Interviewer: The target is a bacterial glucosamine-6-phosphate deaminase: MEVIIFETPEKVFDETAARIINLIQKKRNAVLGLATGRTMEGVYQRLVAAYQAGKVDFSGVTTFNLDEYLGLDPADPRSFRAYMERHLFSRVNLNPERTFIPRSRPEDVAAECRRYEALIKEKGGIDLQLLGIGRDGHIGFNEPSSSLAARTRIKTLTDETLLDNFGTLEAPRFAITLGIGTILEAREIILLAFGEKKAEAIAWMVEGPVSASCPASALQLHPVVRVIIDEAAASRLQRKDYYLWVWRHKKQAEELSFTLASSQPGDKPEDP

The starting nanobody, numbered sequentially along its chain, is: EVQLVESGGGLVQAGGSLRLSCVASGITVEDYYLAWYRQPPGNERDWVATIFGGSIKYADSVKGRFTVSRDNAKNTLYLQMNSLEPEDTATYYCWDQENKIWGQGTLVTVSS

This is the structural model for those sequences.
Amino acid sequence: MEVIIFETPEKVFDETAARIINLIQKKRNAVLGLATGRTMEGVYQRLVAAYQAGKVDFSGVTTFNLDEYLGLDPADPRSFRAYMERHLFSRVNLNPERTFIPRSRPEDVAAECRRYEALIKEKGGIDLQLLGIGRDGHIGFNEPSSSLAARTRIKTLTDETLLDNFGTLEAPRFAITLGIGTILEAREIILLAFGEKKAEAIAWMVEGPVSASCPASALQLHPVVRVIIDEAAASRLQRKDYYLWVWRHKKQAEELSFTLASSQPGDKPEDP
Amino acid sequence: EVQLVESGGGLVQAGGSLRLSCVASGITVEDYYLAWYRQPPGNERDWVATIFGGSIKYADSVKGRFTVSRDNAKNTLYLQMNSLEPEDTATYYCWDQENKIWGQGTLVTVSS
């Protein structure tokens, strides 16, 4: 895992958005895996601003969200479809026929899960998956004890999740979520977090054992993961000085990998 | 702190009308993503209508019968309910999407 630590949440959002924009500029038909929640809102604000400034074109991009609640009208403000419309989809030039979220009212939930998995494959797989992390180490709705090899399926939501997300237990009890096995098929993963409440989960994910007790720890098995966090979320990391050292020398390491057959005259730090 | 207080519920005969009010404090109704929901007895909360800025959306079941409006000076959101049917019987809630805050609800009973 590459661990990237910034002073503030604002810098976390800046870095994440910059990497998404760079991907789209290099691959006009990029396939993005998207997430919802307050963690993502700063990223989406920056993507919208870049679009408004003419710096990025979303017309060729395809998107897949991690999850959706079962039973909600897609226009219900509580739905993840409505969330994505508010924060991103209606504010940039994404093609509405290419912004995929699991159906909230499918005739057959198991068939919908298979359809969603097949659709991801049909579109060429996910190039970049965005993730947040729960305080208990969950990703998507893959709560502790979830199979680390699971595919897209129905999940029963906890009372805590209902209270956090809806402010009441009088809310949808079930969701469709991408399984951890499906998430690990993305070509690249960016996980972002901020605030001290995430610090224990981040420390386990990065430095702890791979375990179903911390579903995010399965990301240790993925070859291309970037963990982009603020100082508060990094506060439980034991090897923080090493991660900062690696980040400070990142550009130099990349240049060496590119130019292995030649020497570089006058090696010196370059601007980030 | 954000508070939402609903009022105007009561008993009405089918075909009748009611106007519900939601008085907000801690936010301004003009600037926030606000919605009406209803909870029929023994059921989950159902979305009724949303207002944000100049945009208003309605659930299919209430289109043409219900109208959302606001009074910025009174910081109040309204739900005008016309042509009421027994199926409209529910506790009606005001919802602040950003802060995830519900009001206490106001009961509407539509008799046949």

Designer: Every structure and outcome here is a computed prediction, and no affinity is measured.

Interviewer: Is there any binding benefit from Q to N at position 97 with K to I at position 100, both in the binder's CDR3?

Designer: Yes, a predicted benefit, and this mutant becomes the current lead. Q97 rests against the target's P77 and R86, while the shorter N97 only grazes that area. K100 meets the target's N165, and I100 adds F166. A branched hydrocarbon plausibly suits that aromatic ring, but the two mutations share the credit.

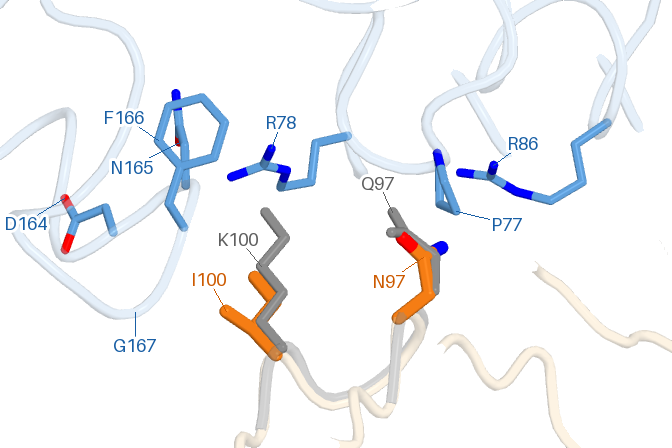
Q to N at 97 and K to I at 100 near target P77, R86, N165 and F166, with old side chains gray, new ones orange and target residues blue. Here and below, any dashes link polar atoms that lie close in one sampled model; the text goes by what most predictions agree on, which may be fewer bonds.

Interviewer: Does a mutant with A to V at position 35, W to F at 95 and I to F at 100 bind more tightly than the current lead?

Designer: No, predicted binding is far weaker. V35 in CDR1 sits closer against the target's P77, but both CDR3 replacements lose their packing on the target's F166. The smaller ring at 95 may fall short, and the ring at 100 may fit poorly.

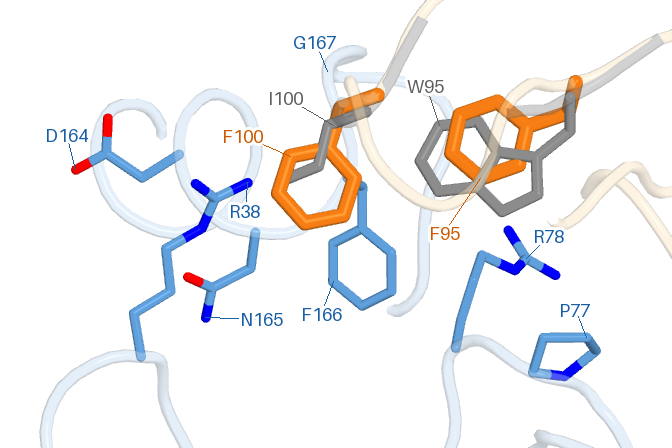
W to F at 95 and I to F at 100, with target P77, R78, N165 and F166.

Interviewer: What's the binding outcome of F to Q at position 52, in CDR2?

Designer: A large predicted reduction. F52 has no persistent target contact at this stage, yet with glutamine the binder cannot be placed confidently. The contacts don't explain it, though the ring might support the loop's shape.

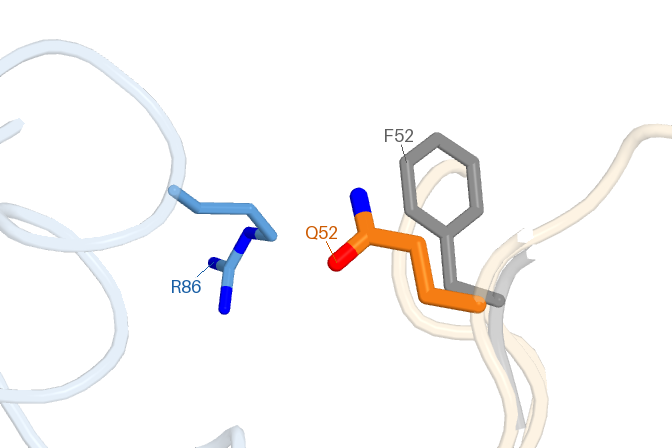
F to Q at 52, overlaid on the earlier design's pose, with target R86.

Interviewer: Would Y to T at position 33, G to N at 53 and E to D at 98 hurt how this binder sticks?

Designer: No, they should actually help, and all three enter the current lead. In CDR1, T33 keeps tyrosine's contact with the target's R86 but gives up P77. Position 53 stays clear of the target, and D98 brushes the target's R38. Meanwhile, binder Y37 settles against P77, F52 reaches R86, and N97 hydrogen-bonds to the P77 backbone. Removing a bulky ring may let its neighbors approach, although that mutation isn't tested alone.

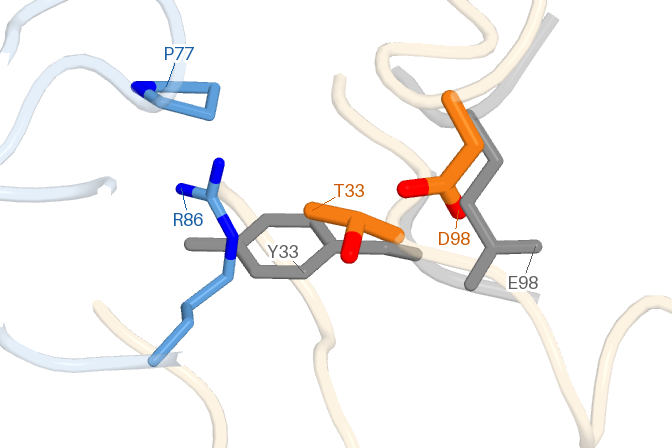
Y to T at 33 and E to D at 98, with target P77 and R86.

Interviewer: Does I to P at position 56 bring any benefit?

Designer: Yes, the prediction improves, so P56 joins the current lead. Neither residue makes steady contact with the target. Elsewhere, binder T33 gains the target's P77 as Y37 loses it, and framework E44 meets the target's E170 and A171. Proline restricts the backbone, so it may act indirectly by shaping CDR2.

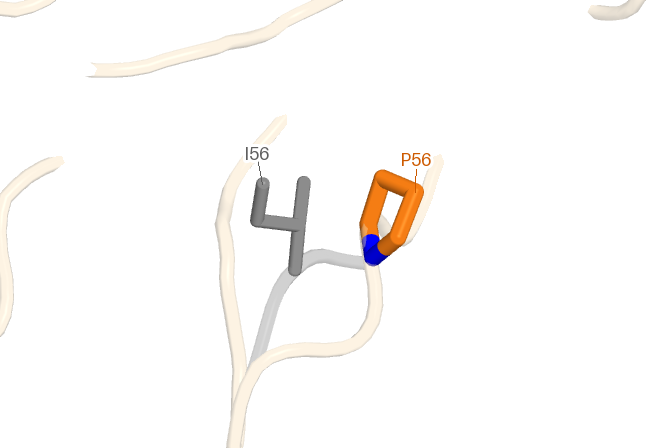
I to P at 56, with no target residue near enough to draw.

Interviewer: With A to V at position 35, F to Y at 52 and I to Q at 100, is binding tighter?

Designer: No, it's predicted to be much weaker. In the current lead, F52 lies against the target's E85, R86 and S90, but tyrosine keeps only R86. Polar Q100 loses the target's F166. V35 again presses on the target's P77, while binder T33 loses both P77 and R86. Any of these could contribute.

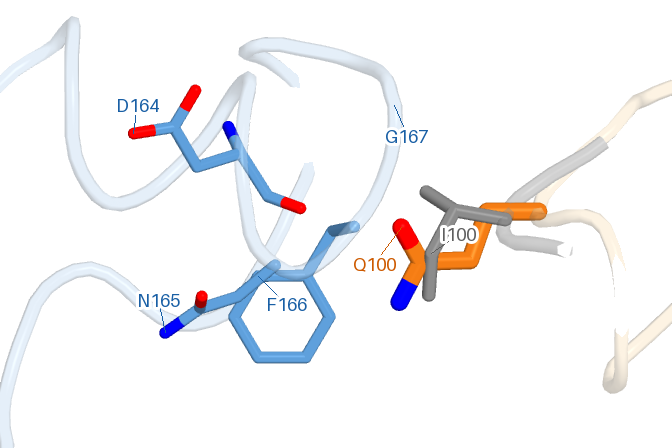
I to Q at 100, with target D164, N165, F166 and G167.

Interviewer: What comes of K to F at position 57, N to Y at 97 and I to H at 100?

Designer: A steep drop in predicted binding, with no reliable placement on the target. K57 only skims the target's A75, so the bigger sacrifices look to be N97's hydrogen bond to the target's P77 and I100's packing on N165 and F166. The new rings' contacts can't be judged.

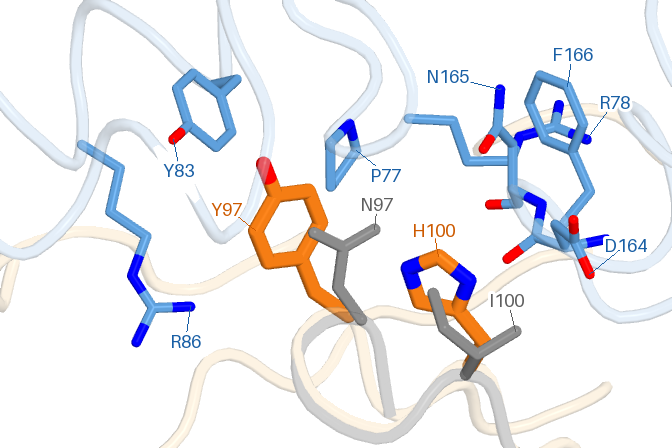
N to Y at 97 and I to H at 100, with target P77, R86, N165 and F166.

Interviewer: Would F to I at position 52, N to G at 53 and I to K at 100 hurt?

Designer: Yes, they're predicted to hurt. I52 retains just a glancing touch on the target's R86, G53 loses a faint contact with S90, and K100 leaves F166. Binder T33 gains a hydrogen bond and D98 a salt bridge, both with R86, but those evidently don't make up for the losses.

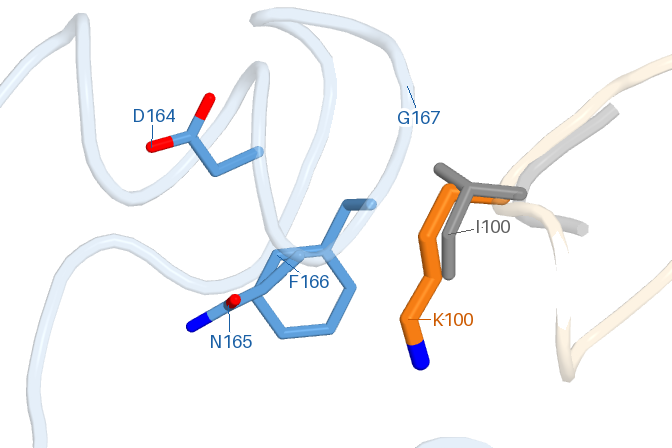
I to K at 100, with target D164, N165, F166 and G167.

Interviewer: Is anything gained from T to P at position 33?

Designer: Nothing; it's a predicted liability. P33 keeps the target's R86 and loses P77. Proline also removes a backbone hydrogen-bond donor, so it may disturb the local structure of CDR1.

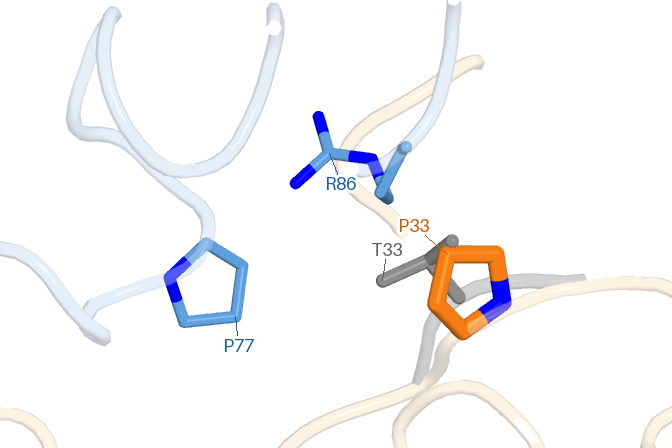
T to P at 33, with target P77 and R86.

Interviewer: Does N to L at position 97 bind more tightly than the current lead?

Designer: No, modelled binding is far weaker. Leucine packs against the target's P77 and R86, but its side chain can't replace asparagine's hydrogen bond to the P77 backbone. Binder Y37 also loses its hydrogen bond to the target's R78, and binder D60 comes near the target's like-charged D73. The two side chains are similar in size, which suggests that polarity matters here.

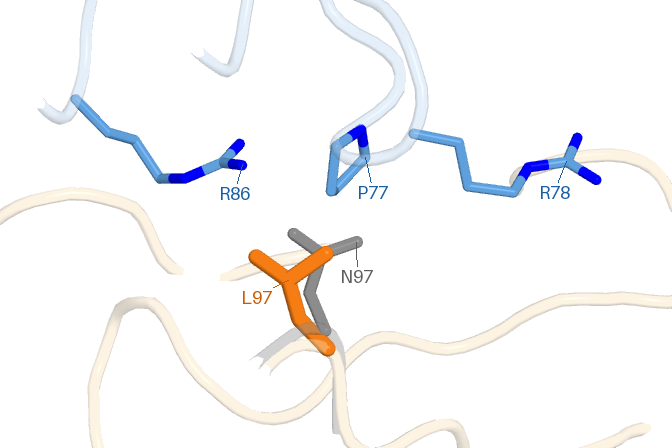
N to L at 97, with target P77, R78 and R86.

Interviewer: What's the outcome of F to Y at position 52 on its own?

Designer: A large predicted reduction. The ring keeps the target's R86 but loses E85 and S90. Only a hydroxyl is added, so I infer that it fits poorly against this helix. This mutation could by itself account for the earlier drop with Y52.

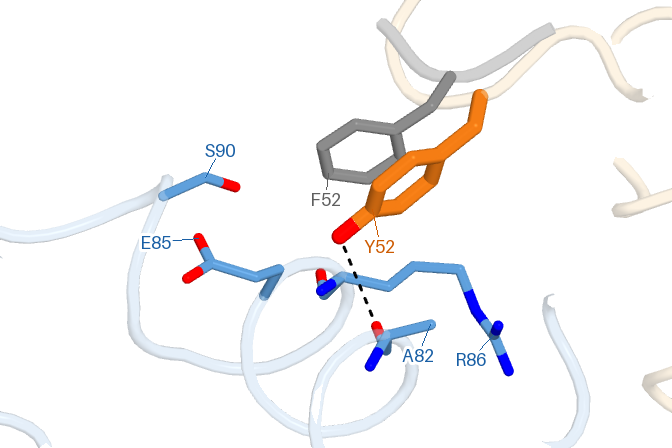
F to Y at 52, with target E85, R86 and S90.

Interviewer: Would F to T at position 52, N to G at 53 and I to P at 100 do harm?

Designer: Yes, considerable harm is predicted. T52 and G53 both lose touch with the target's helix. P100 keeps the target's N165 and F166, but binder W95 loses F166, and N97 trades its bond to the P77 backbone for one to R86. Preserving the contacts at 100 is apparently not enough.

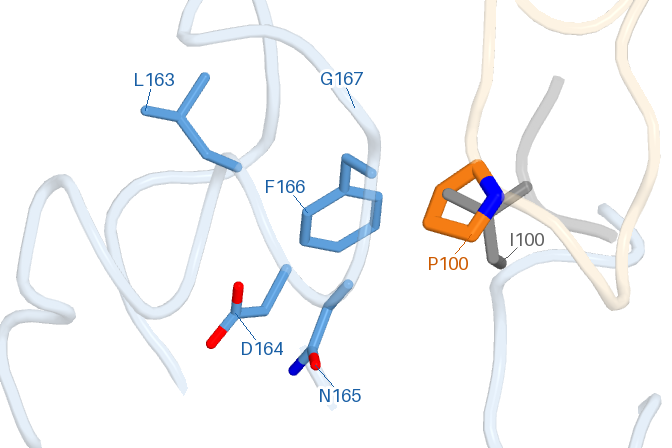
I to P at 100, with target D164, N165, F166 and G167.

Interviewer: Any benefit from T to F at position 33, F to P at 52 and N to T at 97?

Designer: None; the prediction is worse. F33 covers the target's P77 and R86, as threonine does. But P52 has no lasting contact, and T97 loses the bond to the P77 backbone. Threonine is polar too, though perhaps too short. With three mutations, the cause stays uncertain.

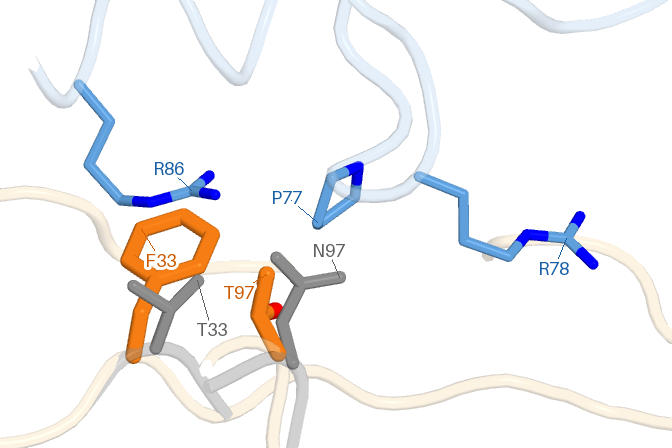
T to F at 33 and N to T at 97, with target P77, R78 and R86.

Interviewer: Is binding tighter with S to N at position 55, K to S at 57 and N to F at 97?

Designer: No, it's expected to be much weaker. The two CDR2 positions have little or no target contact before or after. F97 rests on the target's P77 and R86 without the hydrogen bond, the binder shifts, and its Y37 loses the bond to the target's R78. That echoes leucine, making position 97 the likely cause.

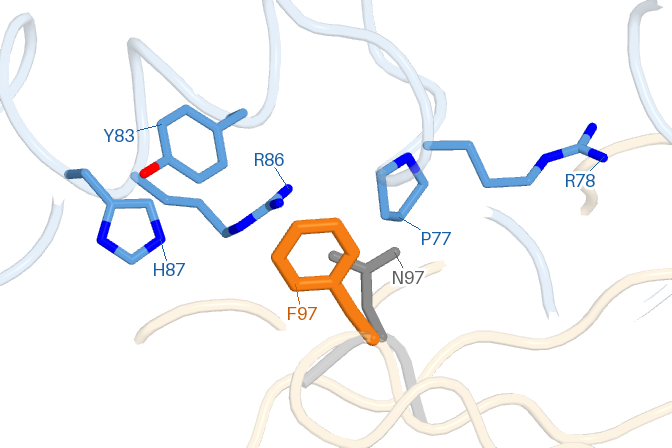
N to F at 97, with target P77, R78, Y83 and R86.

Interviewer: What results from F to Y at position 52, A to S at 59 and I to A at 100?

Designer: A sharp predicted reduction, with the binder sitting differently. Y52 holds the target's E85 and R86 but loses S90, S59 loses a light touch on D73, and little A100 no longer reaches F166. Since Y52 is costly alone, this says little about the other two.

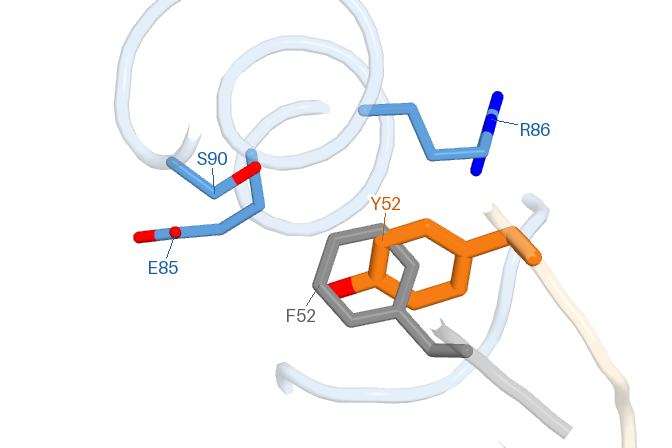
F to Y at 52, with target E85, R86 and S90.

Interviewer: Would I to K at position 100 alone hurt?

Designer: No, the prediction shows no real effect, and the current lead keeps isoleucine. K100 holds the target's N165 but loses F166, and binder D98 loses a backbone hydrogen bond to the target's R38. So F166 contact from position 100 seems dispensable. That points to N97 for the first mutant's gain, and to the CDR2 mutations for the earlier loss with K100.

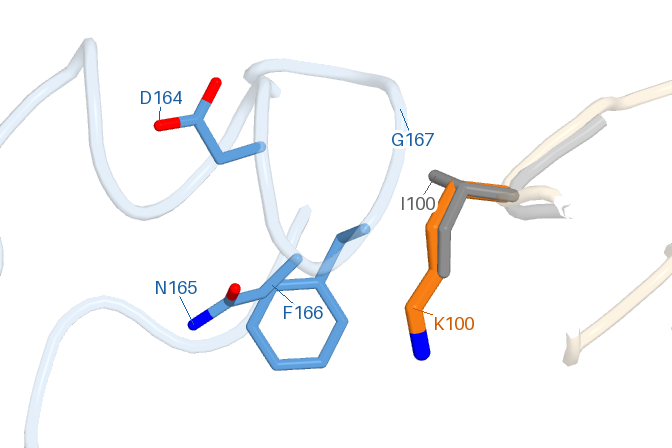
I to K at 100, with target D164, N165, F166 and G167.

Interviewer: Which design comes out best overall?

Designer: The one carrying T33, N53, P56, N97, D98 and I100. It has a confidently modelled interface and is predicted to bind far better than the start: EVQLVESGGGLVQAGGSLRLSCVASGITVEDYTLAWYRQPPGNERDWVATIFNGSPKYADSVKGRFTVSRDNAKNTLYLQMNSLEPEDTATYYCWDNDNIIWGQGTLVTVSS

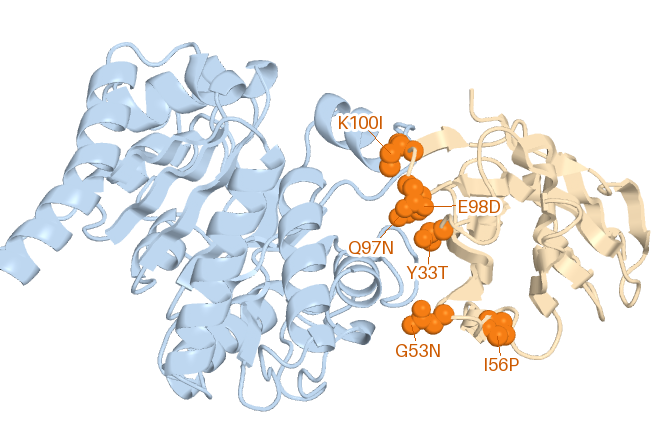
The final complex, with the target pale blue, the binder pale orange and side chains that differ from the start as orange spheres.

Interviewer: So what does this target want from a binder?

Designer: The predictions favor a close fit around the target's loop from D73 to R78. The binder's framework supplies much of it: W47 and T50 lie against P77, and Y37 hydrogen-bonds to D76 and R78. Binder W95 and W102 engage the target's F166, and Q39 hydrogen-bonds to E170. Of these, only W95 is varied, and never alone.

The clearest preferences are asparagine at binder position 97, bonding to the target's P77 backbone, and phenylalanine at 52, against the target's E85, R86 and S90. Proline at 56 helps, apparently indirectly. Threonine at 33 is favored as part of a group, and 100 accepts isoleucine or lysine. The predictions argue against hydrophobic or bulky side chains at 97, proline at 33, and replacing F52, even with tyrosine.